# Fitting a minibinder to a DUF669 domain

The surface this binder covers is a stretch of β-strands and neighbouring loops, extending to a short helix near the target's N-terminus. The target is a DUF669 domain-containing protein from Parcubacteria group bacterium ADurb.Bin216, and the binder is a 77-residue minibinder with two helices.

Target sequence: MSFLNQNFDDVFEPKSVKEGEYQLRVLDAQTKTSAKTGGEYISAKLEIIGEPEAKDINHVMMLPTQNDDLKKKNSRLSAIANFLKACGLDPASTGNIQELIGCTCWAILIEETDPEYGMQNRIRKFVVGR

Starting binder: DEEDEYGMSSEARILWRAAVKFDYFKYQLLNPIRILAKAARQASGGEREEALRMIREAIREIEELERRYDAGELEEQ

Modelled complex:
Amino acid sequence: MSFLNQNFDDVFEPKSVKEGEYQLRVLDAQTKTSAKTGGEYISAKLEIIGEPEAKDINHVMMLPTQNDDLKKKNSRLSAIANFLKACGLDPASTGNIQELIGCTCWAILIEETDPEYGMQNRIRKFVVGR
Amino acid sequence: DEEDEYGMSSEARILWRAAVKFDYFKYQLLNPIRILAKAARQASGGEREEALRMIREAIREIEELERRYDAGELEEQ
């Protein structure tokens, strides 16, 4: 079927969902480096399963740095570990963040308004141990 | 280096917001893409001048989106 035969009248602008618990699928996960600070971070994109009109969700987690004190290092590692565990992965044996791609998880989503980009969902927490 | 009420650091929020901006720009491309699809249908139906008019309209919209994106991108990253 060619591009010319597609019905683009059905194209819709995606929207956020109300706060609550949703099942998500990881579409992408990468380690990136901030151009501004040089800090490394995980950037993930997730879709909401069962919500075809919903925006994909962006999720960012900072990796620990050698300058982090013990509390900050633990907080950053715990956030990453909770994501891995929610996806059914063992943090102790996961060697590549891209192993998240295709995994599903449950998460609590919030909804907030961005002054420039409108209503957005963020992940408040991953559900672990389900 | 302060965290918001849900544990997102200000650094993470800046990076998260850059990803949100990219998605917003993608969604803004839906209208010029729709116009180009209509232009292709007009051209297939023999309406050459109308198709060209619609192509020019879509190009103007895309160029405006590029300007908006470039104007903000350097400040946020």

Every structure and outcome here is a computed view of the interface, and none is a laboratory measurement. Each round edits the parent, the best binder so far.

## The first helix and the flanking loops

Q: Is Tyr27→Leu/Pro32→Ala predicted to make the binder stick better?

A: Yes, predicted binding improves, and this becomes the parent. Tyr27 rests on target Pro14 and Lys55, whereas leucine finds no steady partner, and position 32 has none before or after. Binder Ile33 gains target Phe3 and binder Glu76 gains target Ser34, while binder Leu30 leaves target Val11. Removing proline may regularize the helix, but neither edit is tested alone.

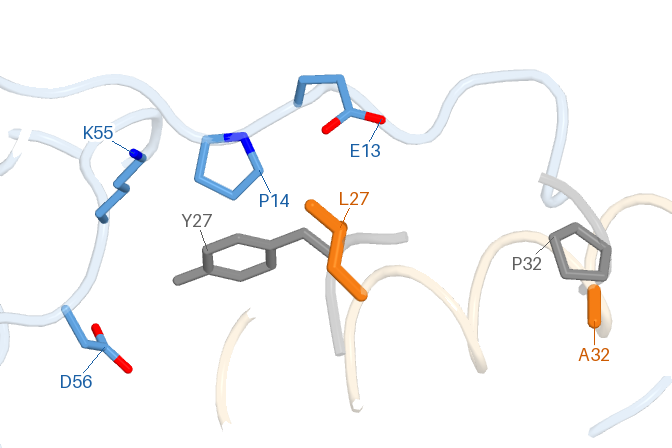
Tyr27→Leu/Pro32→Ala, with old side chains gray, new ones orange, and target Glu13, Pro14, Lys55 and Asp56 blue. Only one of the repeated predictions is pictured each time, with dashes for its possible hydrogen bonds; the text goes by what most predictions agree on, which may be fewer bonds.

Q: How would you characterise Lys38→Asn?

A: Predicted binding is unchanged, so the parent stays. This first-helix lysine has no steady contact, and asparagine only grazes target Asp9.

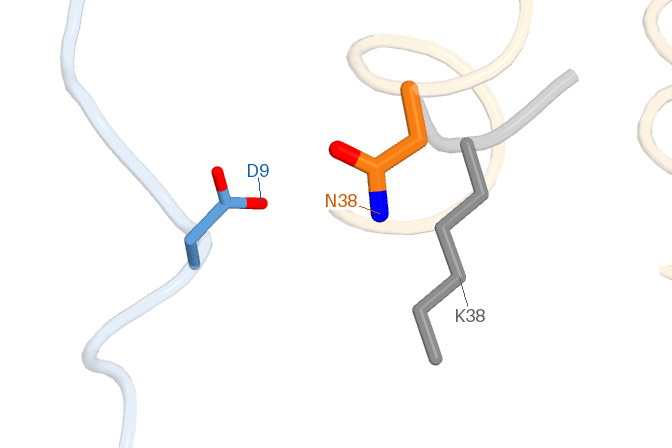
Lys38→Asn beside target Asp9.

Q: Is Glu11→Ile/Glu76→Asp an improvement over the parent?

A: No, it is a large predicted step backward. Isoleucine keeps first-helix Glu11's packing on target Met62 but loses its hydrogen bond to target Thr37 and salt bridge to target Arg76. In the binder's tail, Glu76 hydrogen-bonds along target Ser34, Ala35 and Lys36, while the shorter aspartate merely brushes target Tyr41. The pose shifts, and either edit could be responsible.

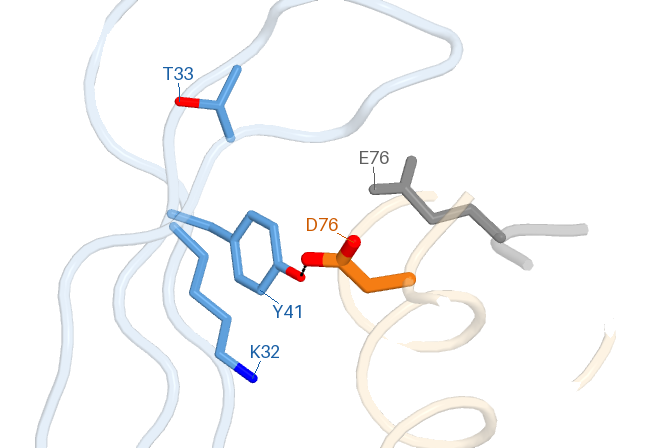
Glu76→Asp near target Lys32, Thr33 and Tyr41, with the old binder overlaid on the new pose.

Q: Would Asp1→Leu/Ala19→Ser count as affinity-maturing?

A: No, predicted affinity stays flat. Neither residue at the binder's N-terminus holds the target. In the first helix, serine packs on target Asn58 as alanine does, suggesting that either small side chain fits.

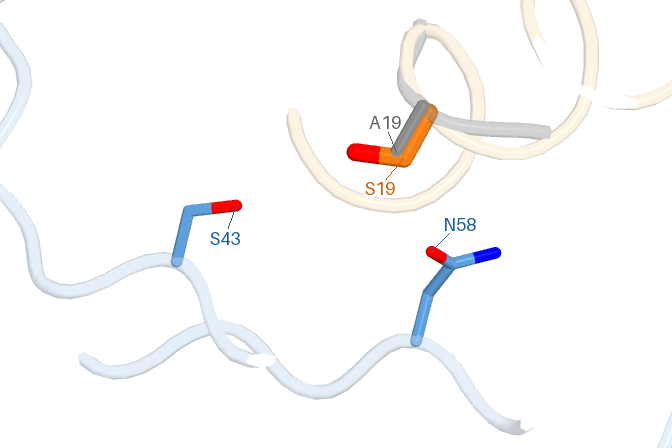
Ala19→Ser beside target Ser43 and Asn58.

Q: What does Glu11→Leu/Glu76→Trp do to binding?

A: It greatly impairs predicted binding. No reliable pose emerges, so the new contacts cannot be read. Both glutamates give way to greasy side chains, which probably suit their polar partners poorly, though the two effects cannot be separated.

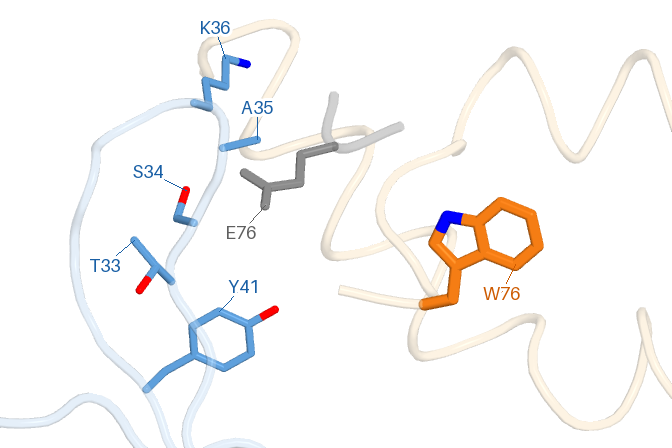
Glu76→Trp overlaid on the parent's pose, near target Thr33, Ser34, Ala35, Lys36 and Tyr41.

Q: Does Arg34→Lys help the binder stick?

A: No, predicted binding stays roughly where it is. This first-helix arginine lies on target Phe8 and Val11, and lysine keeps only Phe8. Another long, positive side chain apparently serves as well.

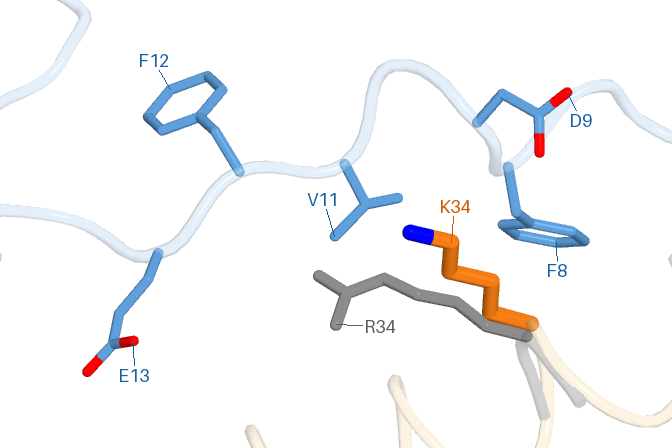
Arg34→Lys among target Phe8, Asp9, Val11, Phe12 and Glu13.

Q: What is the outcome of Glu3→Val?

A: Binding is computed to be unchanged. Neither side chain in this N-terminal loop engages the target, and binder Arg34 lets go of target Val11 at no apparent cost.

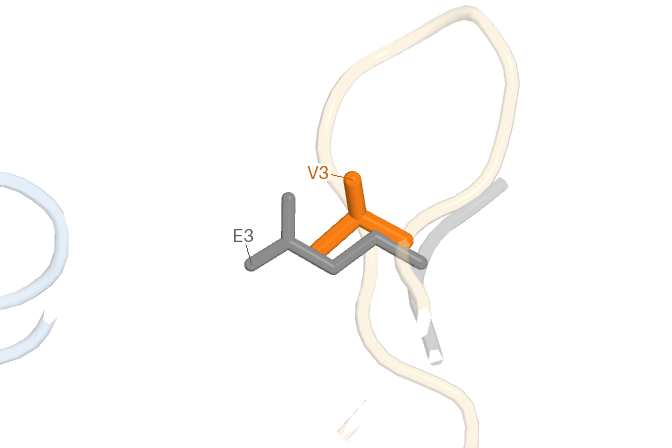
Glu3→Val, with no target residue near enough to draw.

## The strand face and the target's N-terminal region

Q: Does Val20→Asn improve on the parent?

A: Yes, it is a large predicted improvement and becomes the parent. In the middle of the first helix, valine packs on target Tyr117. Asparagine instead hydrogen-bonds to target Asn58 and packs on target Gln120, so a small amide seems well matched to these amide neighbours.

The pose also shifts, which may contribute. Binder Phe25 takes up target Tyr117, and binder Glu75 replaces Glu76 in bonding to target Ser34.

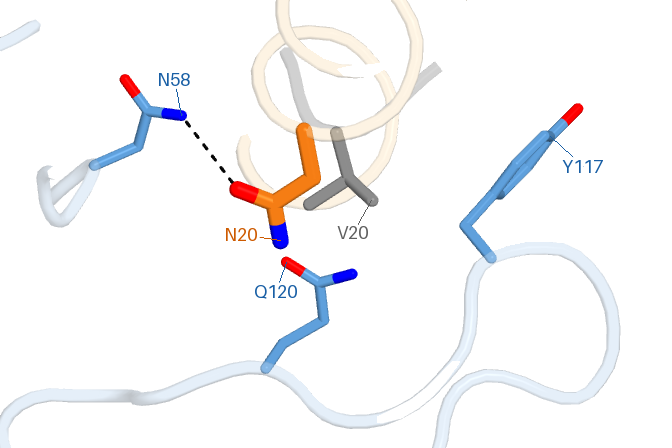
Val20→Asn among target Asn58, Tyr117 and Gln120.

Q: Would Ala51→Gly mature affinity?

A: No, modelled affinity holds level. This second-helix alanine touches target Phe3 and glycine does not, suggesting the contact is dispensable.

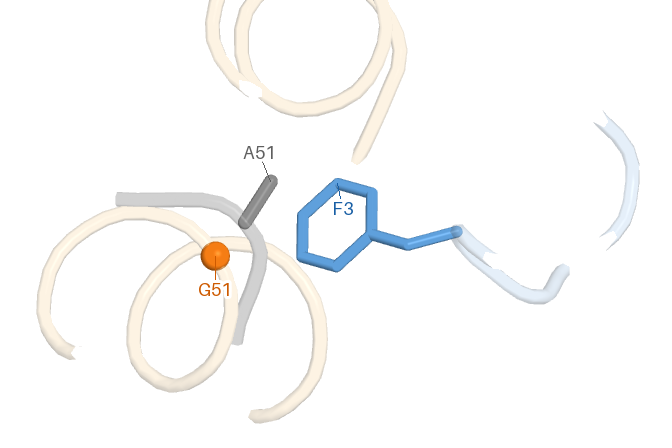
Ala51→Gly beside target Phe3.

Q: How does Glu47→Val affect binding?

A: It leaves predicted binding unchanged. Valine gives up this second-helix glutamate's packing on target Phe3. Other contacts trade places: binder Asp70 gains a salt bridge to target Lys32, for example, while binder Trp16 loses target Val60.

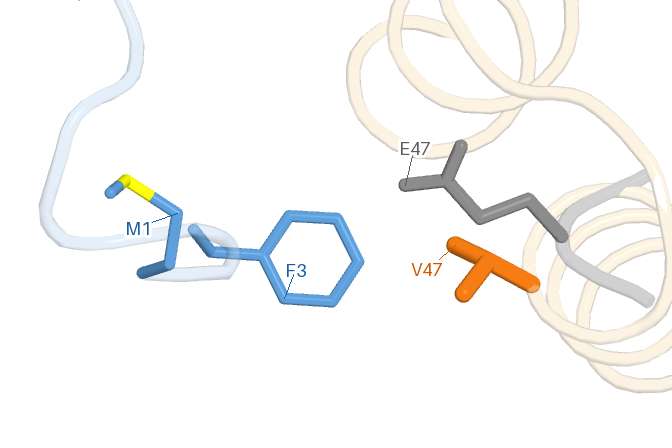
Glu47→Val near target Met1 and Phe3.

Q: Does Gln77→Pro tighten the binder's grip?

A: No, predicted binding stays about the same. Neither glutamine nor proline at the binder's C-terminus makes a lasting contact.

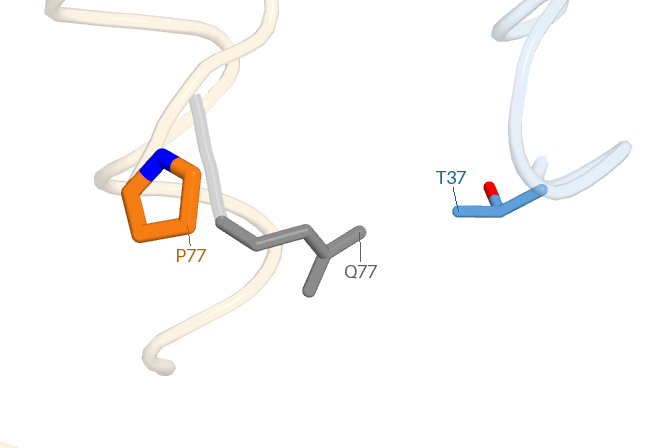
Gln77→Pro near target Thr37.

Q: How would you describe the effect of Gln28→Asn?

A: Predicted binding is unchanged. This first-helix glutamine only skims target Glu13, so the shorter amide has little to lose.

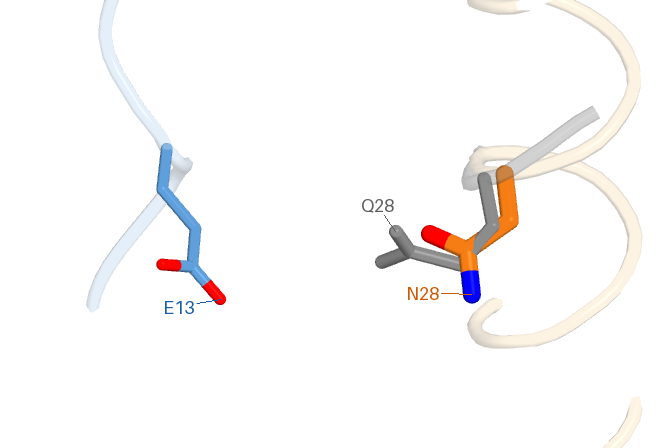
Gln28→Asn near target Glu13.

Q: Is Glu11→Ser better than the parent?

A: No, it is predicted to be on par. Serine keeps the packing on target Met62 and loses the salt bridge to target Arg76, while binder Glu75 gains packing on target Lys36. The bridge therefore looks dispensable in this parent. The earlier paired losses may reflect larger hydrophobic groups at binder position 11, the edits at 76, or both.

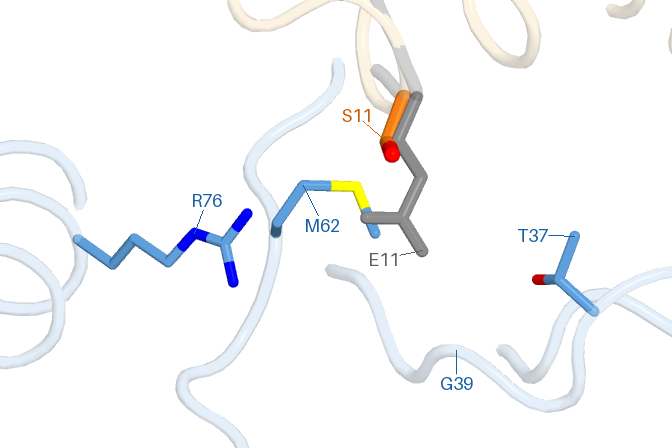
Glu11→Ser among target Thr37, Gly39, Met62 and Arg76.

Q: Is Asn20→Arg an affinity-maturing edit?

A: No, it erodes predicted affinity. Arginine still hydrogen-bonds to target Asn58 and adds bonds to target Gln120 and the backbone of Asp56. However, it brings positive charge close to target Lys55, and binder Phe25 loses target Tyr117. Repulsion and bulk plausibly outweigh the extra bonds.

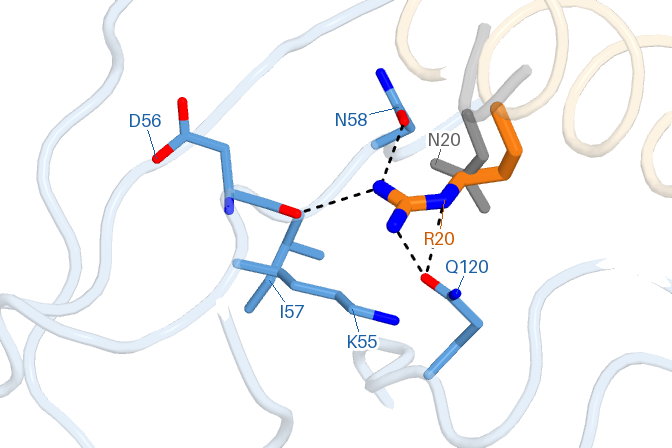
Asn20→Arg among target Lys55, Asp56, Ile57, Asn58 and Gln120.

## The rim of the interface

Q: What does Arg17→Ala do to binding?

A: It leaves modelled binding unchanged. Alanine abandons this first-helix arginine's salt bridge to target Asp114. Surface charge pairs often contribute little because water competes for them, which may apply here.

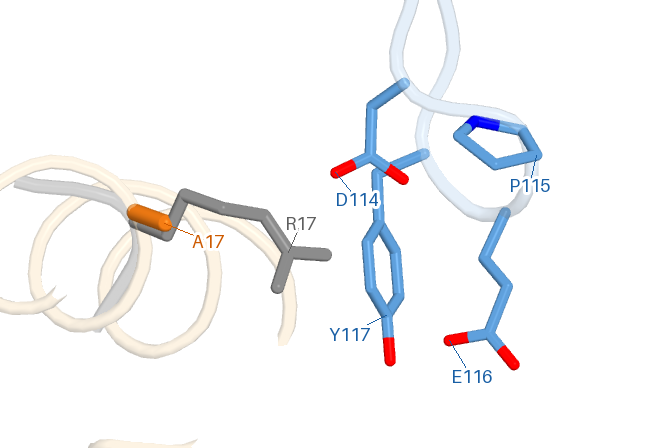
Arg17→Ala near target Asp114, Pro115, Glu116 and Tyr117.

Q: Does Arg34→Phe make the binder stick better?

A: No, it makes predicted binding worse. Arginine touches target Val11 in this parent, and the ring adds target Phe8 and Phe12. But the pose shifts: binder Phe25 leaves target Tyr117, and binder Glu75 loses its bonds to target Ser34 and Lys36, although binder Glu76 regains Ser34. The added local packing seems to compromise the fit elsewhere.

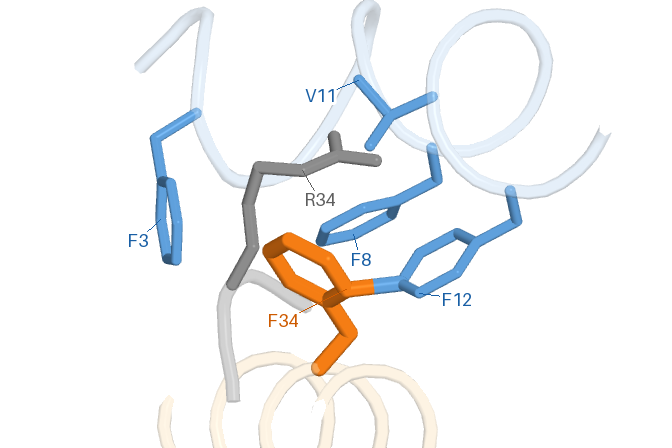
Arg34→Phe among target Phe3, Phe8, Val11 and Phe12.

Q: How would you characterise Glu50→Asp/Tyr69→Phe?

A: Predicted binding is greatly impaired. In the second helix, position 50 has no steady contact either way, and phenylalanine loses tyrosine's faint touch on target Lys32. The pose moves, separating binder Phe25 from target Tyr117 and binder Glu75 from target Ser34 and Lys36. The edited residues' own contacts do not explain so large a loss, and neither edit is isolated.

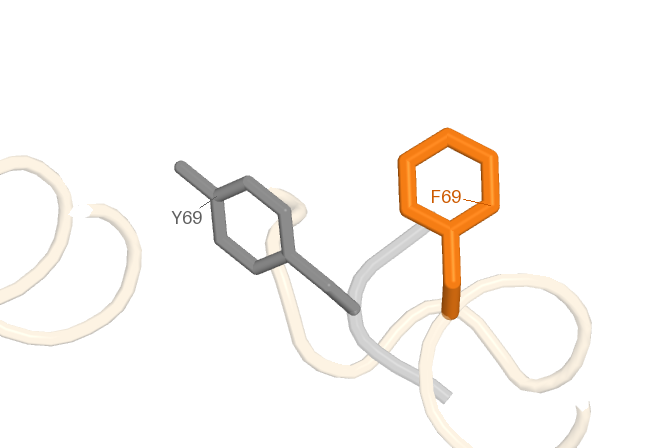
Tyr69→Phe, with the old binder overlaid on the new pose and no target residue near enough to draw.

## What this target wants

The best design carries Val20→Asn/Tyr27→Leu/Pro32→Ala. It has a confidently modelled interface and is predicted to bind far better than the starting binder.

Final binder: DEEDEYGMSSEARILWRAANKFDYFKLQLLNAIRILAKAARQASGGEREEALRMIREAIREIEELERRYDAGELEEQ

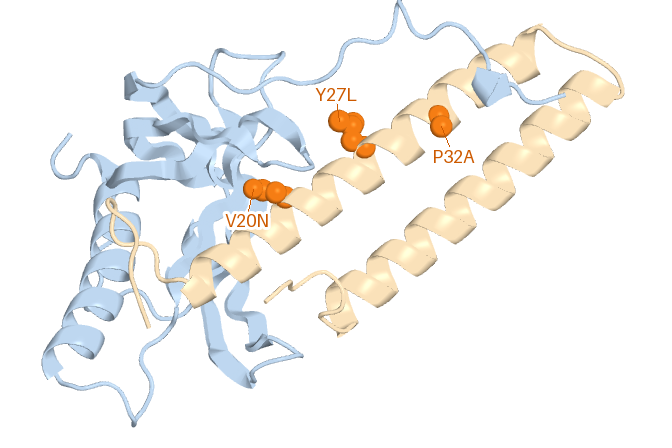
The whole final complex, with the target pale blue, the binder pale orange and the changed side chains as orange spheres.

The predictions favor a first helix laid across the target's strands. Binder Leu15 and Trp16 supply hydrophobic bulk over target Tyr41, Val60, Met62 and Arg122. Binder Asp23 pairs with target Lys45, and binder Tyr24 and Phe25 pack on target Tyr117. These positions are never edited, so their importance is inferred from contacts.

The clearest preference is at binder position 20, for a small, neutral amide that bonds to target Asn58, over valine or arginine. Leu27 and Ala32 are favored as a pair. Position 19 accepts alanine or serine, 11 glutamate or serine, and 34 arginine or lysine. The binder's chain ends and its salt bridges from positions 11 and 17 tolerate the edits tried on them without a costly partner edit.

The predictions disfavor arginine at binder position 20, phenylalanine at 34, Glu50→Asp/Tyr69→Phe, and a larger hydrophobic residue at 11 combined with replacing Glu76. Above all, they favor preserving the pose that holds binder Phe25 on target Tyr117 and binder Glu75 against target Ser34 and Lys36, even when an edit offers more local contact.